# A nanobody against the helical face of FliT

A lone cysteine sat among small hydrophobic side chains and acidic residues on the helical face of the target, the flagellar protein FliT from Stenotrophomonas. Every structure and binding outcome here came from computation, not from experiment.

Target sequence: MDYEKLRDHFDVLAQQVVHDATSLGEHERKQKLLEMHQLVDRIVEVVPDHDDQASILCRLEDLVYRANSAINAAEQLENLRKKSALAYGWSLYAD

Starting nanobody: EVQLLESGGGEVQPGGSLRLSCAASGFTVSRSLMSWYRQAPGKQREWVSVIFVGGYTSYAESVKGRFTISRDNAKNTLYLQMSSLRAEDTAVYYCVRILKSPGGDSGSVIFYWGQGTLVTVKP

Modelled complex:
């Protein structure tokens, strides 16, 4: 398997999740993160050298960390919106 | 100062199980990129498993389904649970912390290696 093709695919997914998490639905976020994890496994299998492998692992970990952070932020925003909607709805009812 | 102390190695029959431990000091395991490497006699060191800061784990194909990496945050300890052991798993096993080199923009890394613990699977 071609490392460069796997890396390019991983990078596209990472970019989509890191920058567009709030535009993605909950299911799509989970699917893209799962694909990123699967690509981690495939990438580490094909990297030939001990030192290159460690540098690649650090890069993959950083991007997975950033993707998780973006997903968590998007989920927190959605939860805040739900709380605000309930509060707004209650206020209309009380009046 | 960073220290990594492996334990739990020994002799085992084929098909047996062992759990390796790596007691860490000088840093927090749960906030670090942690890995296991091994070196069989006369061979190059090879990667075995990694656990990401967020908890995602990955394994070399040769150990997938047989080995499990984990950590205990309260004990600041990394583990490698090995099962269905085979003769080719005989090696010195190293606990490793992988850290991005400060100021490096080309993917340079720093390794902190433990002393290693010997696992021998009898033929």
């Amino acid at each position: 398997m071609d490392y460069e093709k796997l890396r390019d695919h991983f990078d596209v997914l990472a970019q989509q999740v890191v920058h567009d998490a709030t535009s993605l639905g909950e299911h799509e976020r989970k699917q893209k993160l799962l694909e990123m994890h699967q690509l981690v496994d495939r990438i580490v299998e094909v990297v030939p050298d001990h030192d290159d492998q460690a540098s690649i692992l650090c890069r993959l970990e950083d991007l997975v960390y950033r993707a998780n952070s973006a997903i968590n932020a998007a989920e927190q925003l959605e939860n805040l919106r739900k709380k605000s909607a309930l509060a707004y709805g209650w206020s209309l009812y009380a009046d | 100062e960073v220290q990594l102390l492996e334990s739990g190695g020994g002799e085992v029959q084929p098909g047996g199980s062992l759990r390796l431990s790596c007691a860490a000091s000088g840093f927090t395991v749960s906030r670090s990129l942690m890995s296991w490497y091994r070196q069989a006699p006369g061979k190059q060191r090879e990667w075995v498993s990694v656990i990401f800061v967020g908890g995602y784990t990955s394994y070399a194909e040769s150990v997938k389904g047989r080995f499990t990496i984990s950590r205990d945050n309260a004990k600041n300890t990394l583990y490698l649970q090995m099962s269905s052991l085979r003769a080719e798993d005989t090696a010195v096993y190293y606990c490793v912390r992988i850290l991005k080199s400060p100021g490096g923009d080309s993917g340079s890394v720093i390794f902190y290696w433990g002393q290693g613990t010997l696992v021998t699977v009898k033929p």

Residues were numbered sequentially along each chain, not by an antibody scheme. Each step made substitutions in the nanobody, starting from the best design so far, and was compared with that design.

## The CDR2 face and its neighbours

Step 1 changed phenylalanine 52 to valine, isoleucine 98 to valine and glycine 107 to alanine. Phe52 had nestled against target Val40, Leu60, Glu61 and Val64. In CDR3, Ile98 had grazed target Ala54 and Cys58, and the Gly107 backbone had hydrogen-bonded to target Ser55. The modelled interface deteriorated sharply, leaving no reliable binding pose. Losing the large ring was a plausible cause, though not an isolated one.

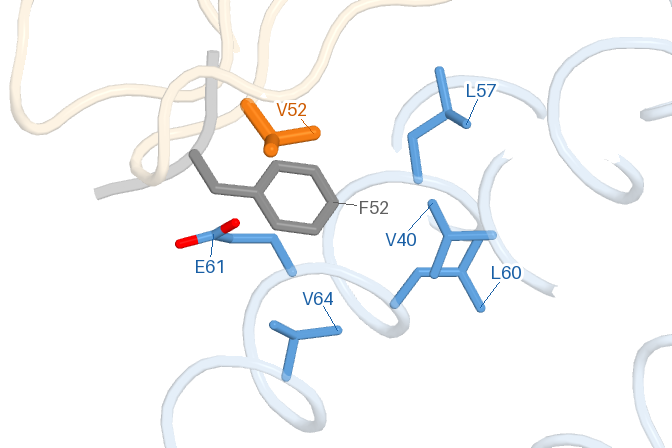
Phenylalanine 52 to valine, with the old side chain gray, the new one orange, and target residues including Val40, Leu60 and Val64 blue. Throughout, dashed lines are the polar contacts of just the one model drawn; the text follows the consensus of the predictions, so the two can differ.

Step 2 changed serine 58 to isoleucine, serine 108 to proline and phenylalanine 111 to tyrosine. Ser58 had hydrogen-bonded to target Asp41, Ser108 had lacked a steady partner, and Phe111 had rested on target Ala54. The predicted effect was positive, and all three were carried forward. Ile58 lay against target Val40 and Val44, Pro108 remained unengaged, and Tyr111 still met Ala54. Binder Tyr56 lost touch with Val40, and Gly107 lost its hydrogen bond. Added hydrophobic contact or a stiffer CDR3 may have outweighed those losses.

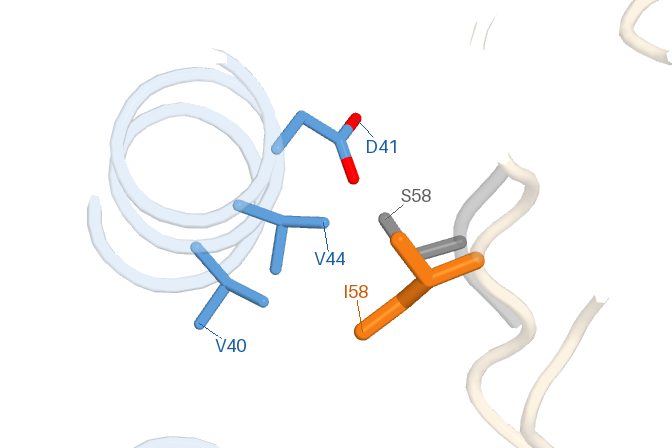
Serine 58 to isoleucine beside target Val40, Asp41 and Val44.

Step 3 changed phenylalanine 52 to leucine, in the patch around target Val40, Leu60 and Val64. This was expected to reduce affinity greatly. No dependable pose emerged, suggesting that a branched hydrophobic side chain could not replace the flat ring.

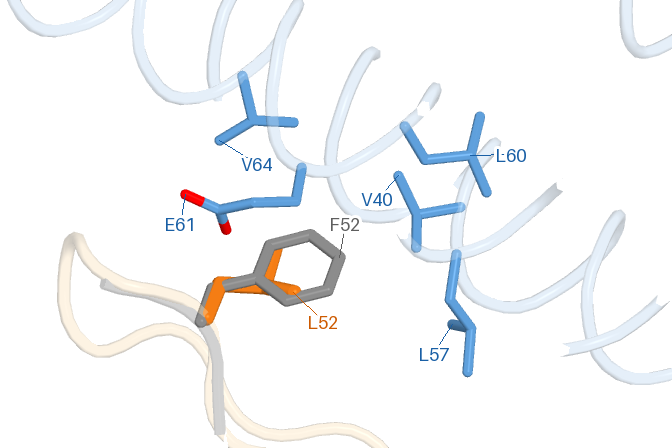
Phenylalanine 52 to leucine among target Val40, Leu60, Glu61 and Val64.

Step 4 combined leucine 33 to methionine, valine 53 to glycine and tyrosine 56 to asparagine. Leu33, in CDR1, had touched target Cys58 and Glu61. Val53 had contacted target Glu61 and Tyr65, its backbone hydrogen-bonding to the glutamate. Tyr56 had leaned on target His37 and Asp41, hydrogen-bonding to both. The predicted effect was strongly negative, and the nanobody could not be placed reliably. Shrinking two CDR2 side chains may have removed too much packing.

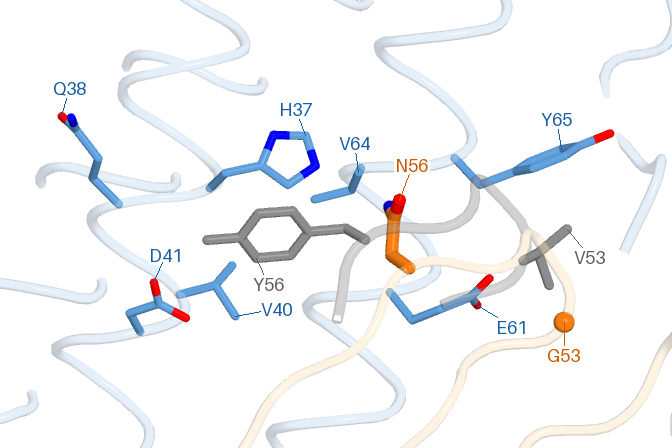
Tyrosine 56 to asparagine and valine 53 to glycine, with target His37, Asp41, Glu61 and Tyr65.

Step 5 changed phenylalanine 52 to glutamate, where the ring had met the hydrophobic patch and target Glu61. The modelled interface deteriorated severely, with no trustworthy pose. Burying a negative charge beside another was probably costly.

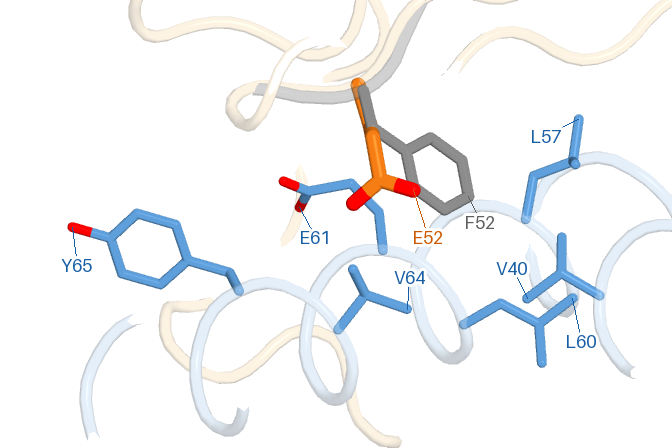
Phenylalanine 52 to glutamate, overlaid on the earlier pose, with target Val40, Leu60, Glu61 and Val64.

Step 6 changed valine 53 to leucine, tyrosine 56 to aspartate and isoleucine 58 to leucine. On the target, these had respectively contacted Glu61 and Tyr65, His37 and Asp41, and Val40 and Val44. The set was expected to reduce affinity markedly and gave no convincing pose. The aspartate may have repelled target Asp41, although either leucine could also have fitted poorly.

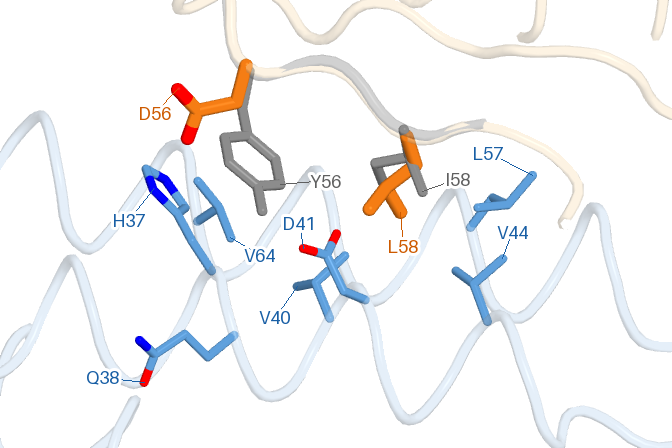
Tyrosine 56 to aspartate and isoleucine 58 to leucine, overlaid on the earlier pose near target His37, Val40, Asp41 and Val44.

## Around the target's cysteine

Step 7 changed leucine 33 to tyrosine, at its contact with target Cys58 and Glu61. A large negative effect was predicted, and the pose became uncertain. The bulkier ring may have lacked room against the helix.

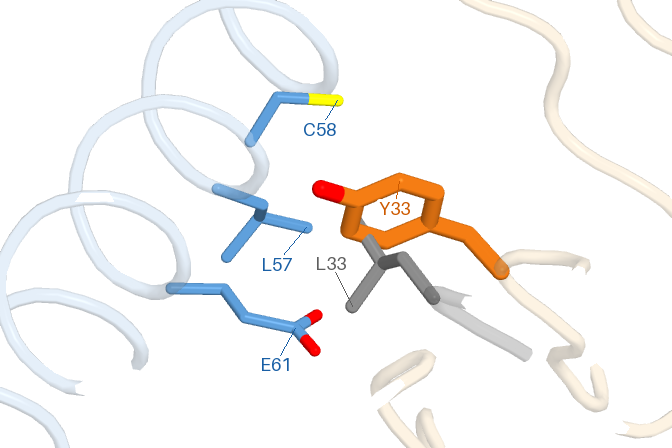
Leucine 33 to tyrosine beside target Leu57, Cys58 and Glu61.

Step 8 changed lysine 100 to arginine in CDR3, where the lysine had lain against target Cys58. The modelled interface improved, and this became the best design so far. Arg100 kept that contact and hydrogen-bonded to both the backbone and side chain of target Ser55. Its broad guanidinium group likely reached partners that lysine missed.

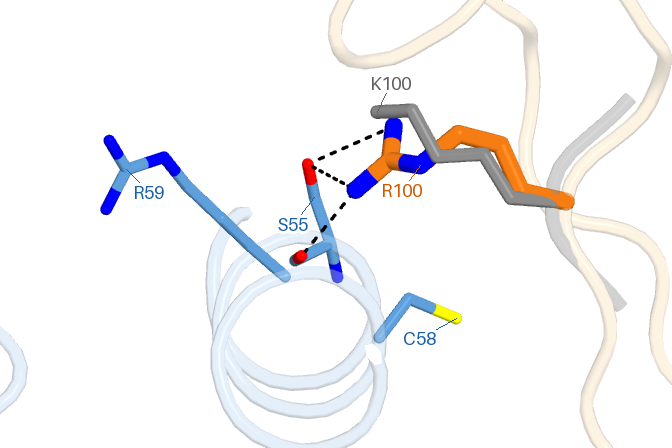
Lysine 100 to arginine with target Ser55, Cys58 and Arg59.

## The rim of the interface

Step 9 changed glycine 54 to threonine, at a CDR2 position with no lasting target contact. The substitution was expected to enhance affinity and was retained. Thr54 reached target Tyr65 and Asn68, apparently extending the interface along the helix.

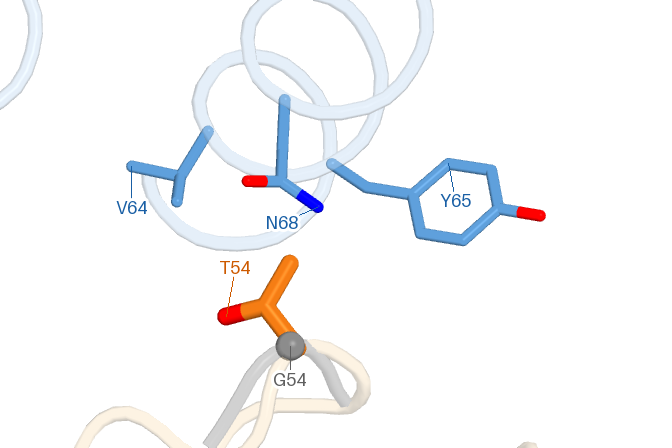
Glycine 54 to threonine near target Val64, Tyr65 and Asn68.

Step 10 changed tyrosine 56 to serine. The tyrosine had rested on target His37 and hydrogen-bonded to its backbone and to target Asp41. The predicted effect was heavily negative, with no credible pose. Serine also carried a hydroxyl, but probably lacked the necessary reach and packing surface.

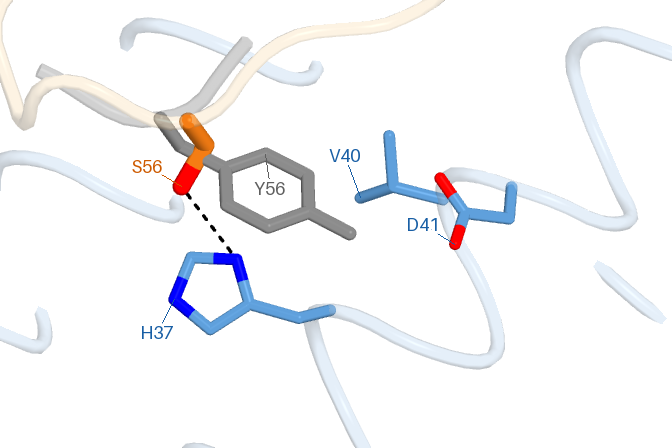
Tyrosine 56 to serine with target His37, Val40 and Asp41.

Step 11 changed leucine 99 to arginine, at a CDR3 position that had only brushed target Cys58. The modelled interface was essentially unchanged, so leucine stayed. Arginine made the same glancing contact, suggesting that this side chain contributed little.

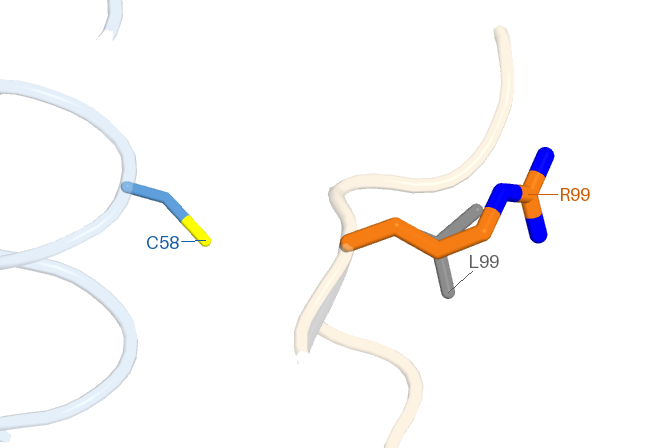
Leucine 99 to arginine near target Cys58.

## The hydrophobic patch and its flanks

Step 12 changed phenylalanine 52 to methionine, threonine 54 to alanine and tyrosine 111 to threonine. On the target, Phe52 had covered the patch around Leu60, Thr54 had met Tyr65 and Asn68, and Tyr111 had touched Ala54. The modelled interface deteriorated greatly. Met52 kept the ring's partners, but Ala54 of the binder only grazed target Asn68, Thr111 scarcely reached target Ala54, and Arg100 lost its bond to the target's Ser55 side chain. Thinner packing at several sites was a likely cause.

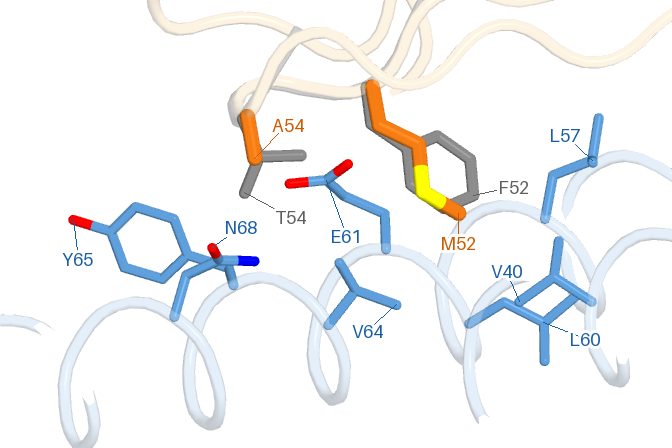
Phenylalanine 52 to methionine and threonine 54 to alanine, with target Val40, Leu60, Tyr65 and Asn68.

Step 13 changed tyrosine 56 to phenylalanine, isoleucine 58 to serine and tyrosine 111 to glutamate. Tyr56 had hydrogen-bonded to target His37 and Asp41, Ile58 had touched target Val40 and Val44, and Tyr111 had met target Ala54. The predicted effect was positive, and all three were kept. Phe56 lay against His37 and Val40, Ser58 touched Val40 and bonded to the Asp41 backbone, and Glu111 still met Ala54.

Elsewhere, binder Val50 and Ile98 gained packing with target Leu57 and Ala54 respectively, and the backbone of binder Glu61 bonded to target Glu45. Arg100 lost its bond to the target's Ser55 side chain. The nanobody may have settled into a closer fit, but no single substitution could be credited.

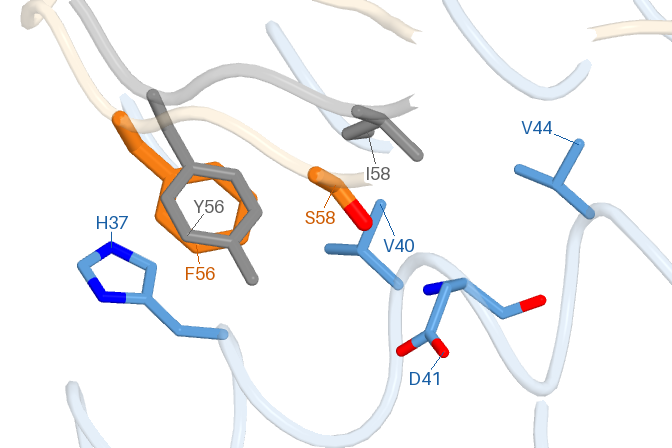
Tyrosine 56 to phenylalanine and isoleucine 58 to serine, with target His37, Val40, Asp41 and Val44.

Step 14 changed valine 50 to proline, phenylalanine 56 to tryptophan and arginine 100 to lysine. Their respective target partners had been Leu57, His37 and Val40, and Ser55 and Cys58. The combination was expected to reduce affinity substantially. Yet contacts spread: Pro50 added target Val44, Trp56 added target Leu33, Met36 and Val64, and Lys100 traded the Ser55 bond for a salt bridge to target Asp62. These contacts did not explain the result, though proline may have strained the strand supporting CDR2.

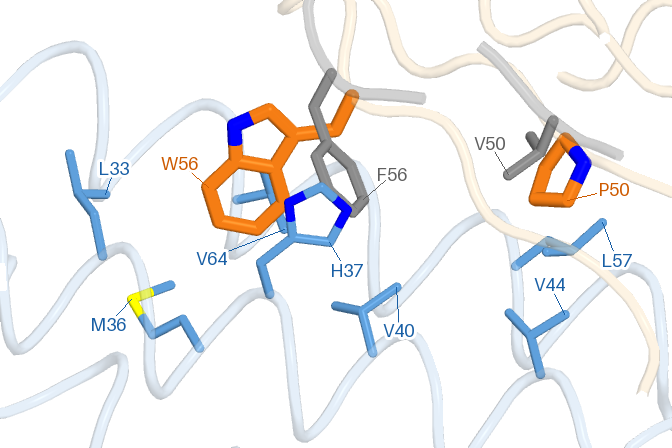
Phenylalanine 56 to tryptophan and valine 50 to proline, with target Met36, His37, Val40, Val44 and Leu57.

Step 15 changed only phenylalanine 52 to methionine, against target Val40, Leu60, Glu61 and Val64. The predicted effect was strongly negative. Methionine retained those partners and Arg100 regained its bond to the target's Ser55 side chain, so contacts alone offered no explanation. A flexible chain perhaps filled the space less well than a rigid ring.

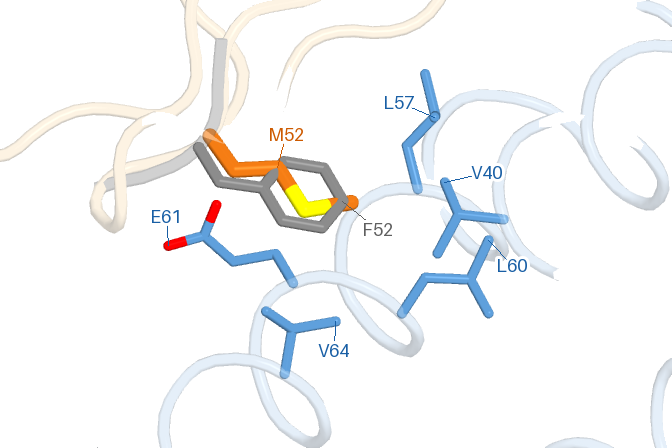
Phenylalanine 52 to methionine among target Val40, Leu60, Glu61 and Val64.

Step 16 changed leucine 33 to isoleucine, valine 50 to phenylalanine and glutamate 111 to aspartate. On the target, the leucine had touched Leu57, Cys58 and Glu61, the valine Leu57, and the glutamate Ala54. The modelled interface deteriorated drastically, and no reliable pose remained. Crowding around target Leu57 was one possible reason.

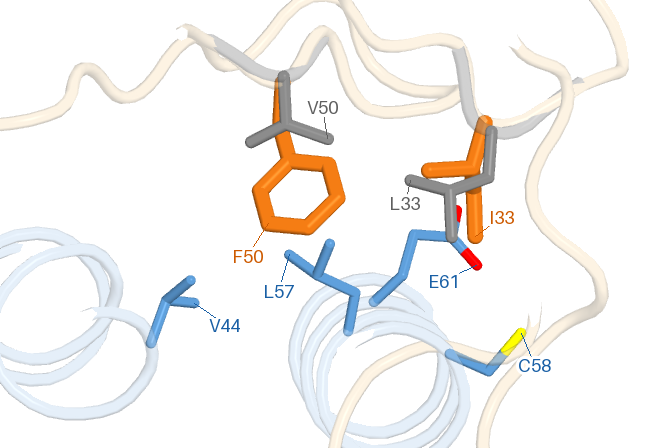
Leucine 33 to isoleucine and valine 50 to phenylalanine, overlaid on the earlier pose with target Val44, Leu57, Cys58 and Glu61.

## The whole interface

The design from step 13 ranked best overall, with a confidently modelled interface far better than the starting one. It differed from the start by Thr54, Phe56, Arg100, Pro108 and Glu111.

Final nanobody: EVQLLESGGGEVQPGGSLRLSCAASGFTVSRSLMSWYRQAPGKQREWVSVIFVTGFTSYAESVKGRFTISRDNAKNTLYLQMSSLRAEDTAVYYCVRILRSPGGDSGPVIEYWGQGTLVTVKP

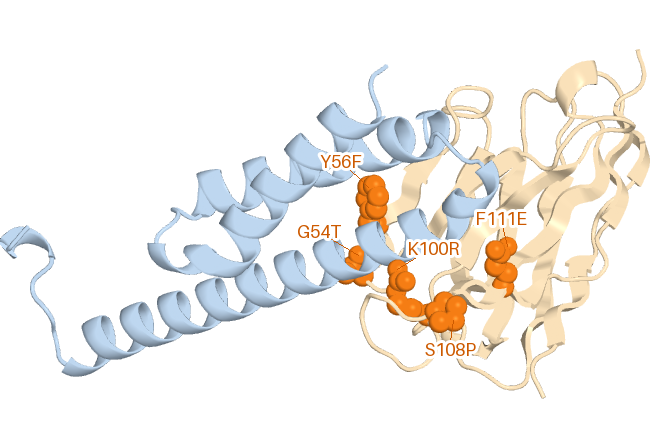
The final complex, with the target pale blue, the binder pale orange and side chains that differ from the start as orange spheres.

The predictions favored a binder anchored by Phe52 on the target's Val40, Leu60 and Val64 patch, with a second aromatic ring at position 56 against target His37. They also favored threonine at 54, beside target Tyr65 and Asn68, and arginine at 100, beside target Ser55 and Cys58. Modest aliphatic side chains at binder positions 33, 50 and 53 lined the helix, while positions 58 and 111 accepted both polar and hydrophobic residues in combination with other changes.

The predictions disfavored every replacement tried for Phe52, short polar residues at 56 and tyrosine at 33. Proline or phenylalanine at 50, and glycine or leucine at 53, were also suspect, though tested only alongside other substitutions. Well-fitted shapes appeared to matter more to this target than additional contacts.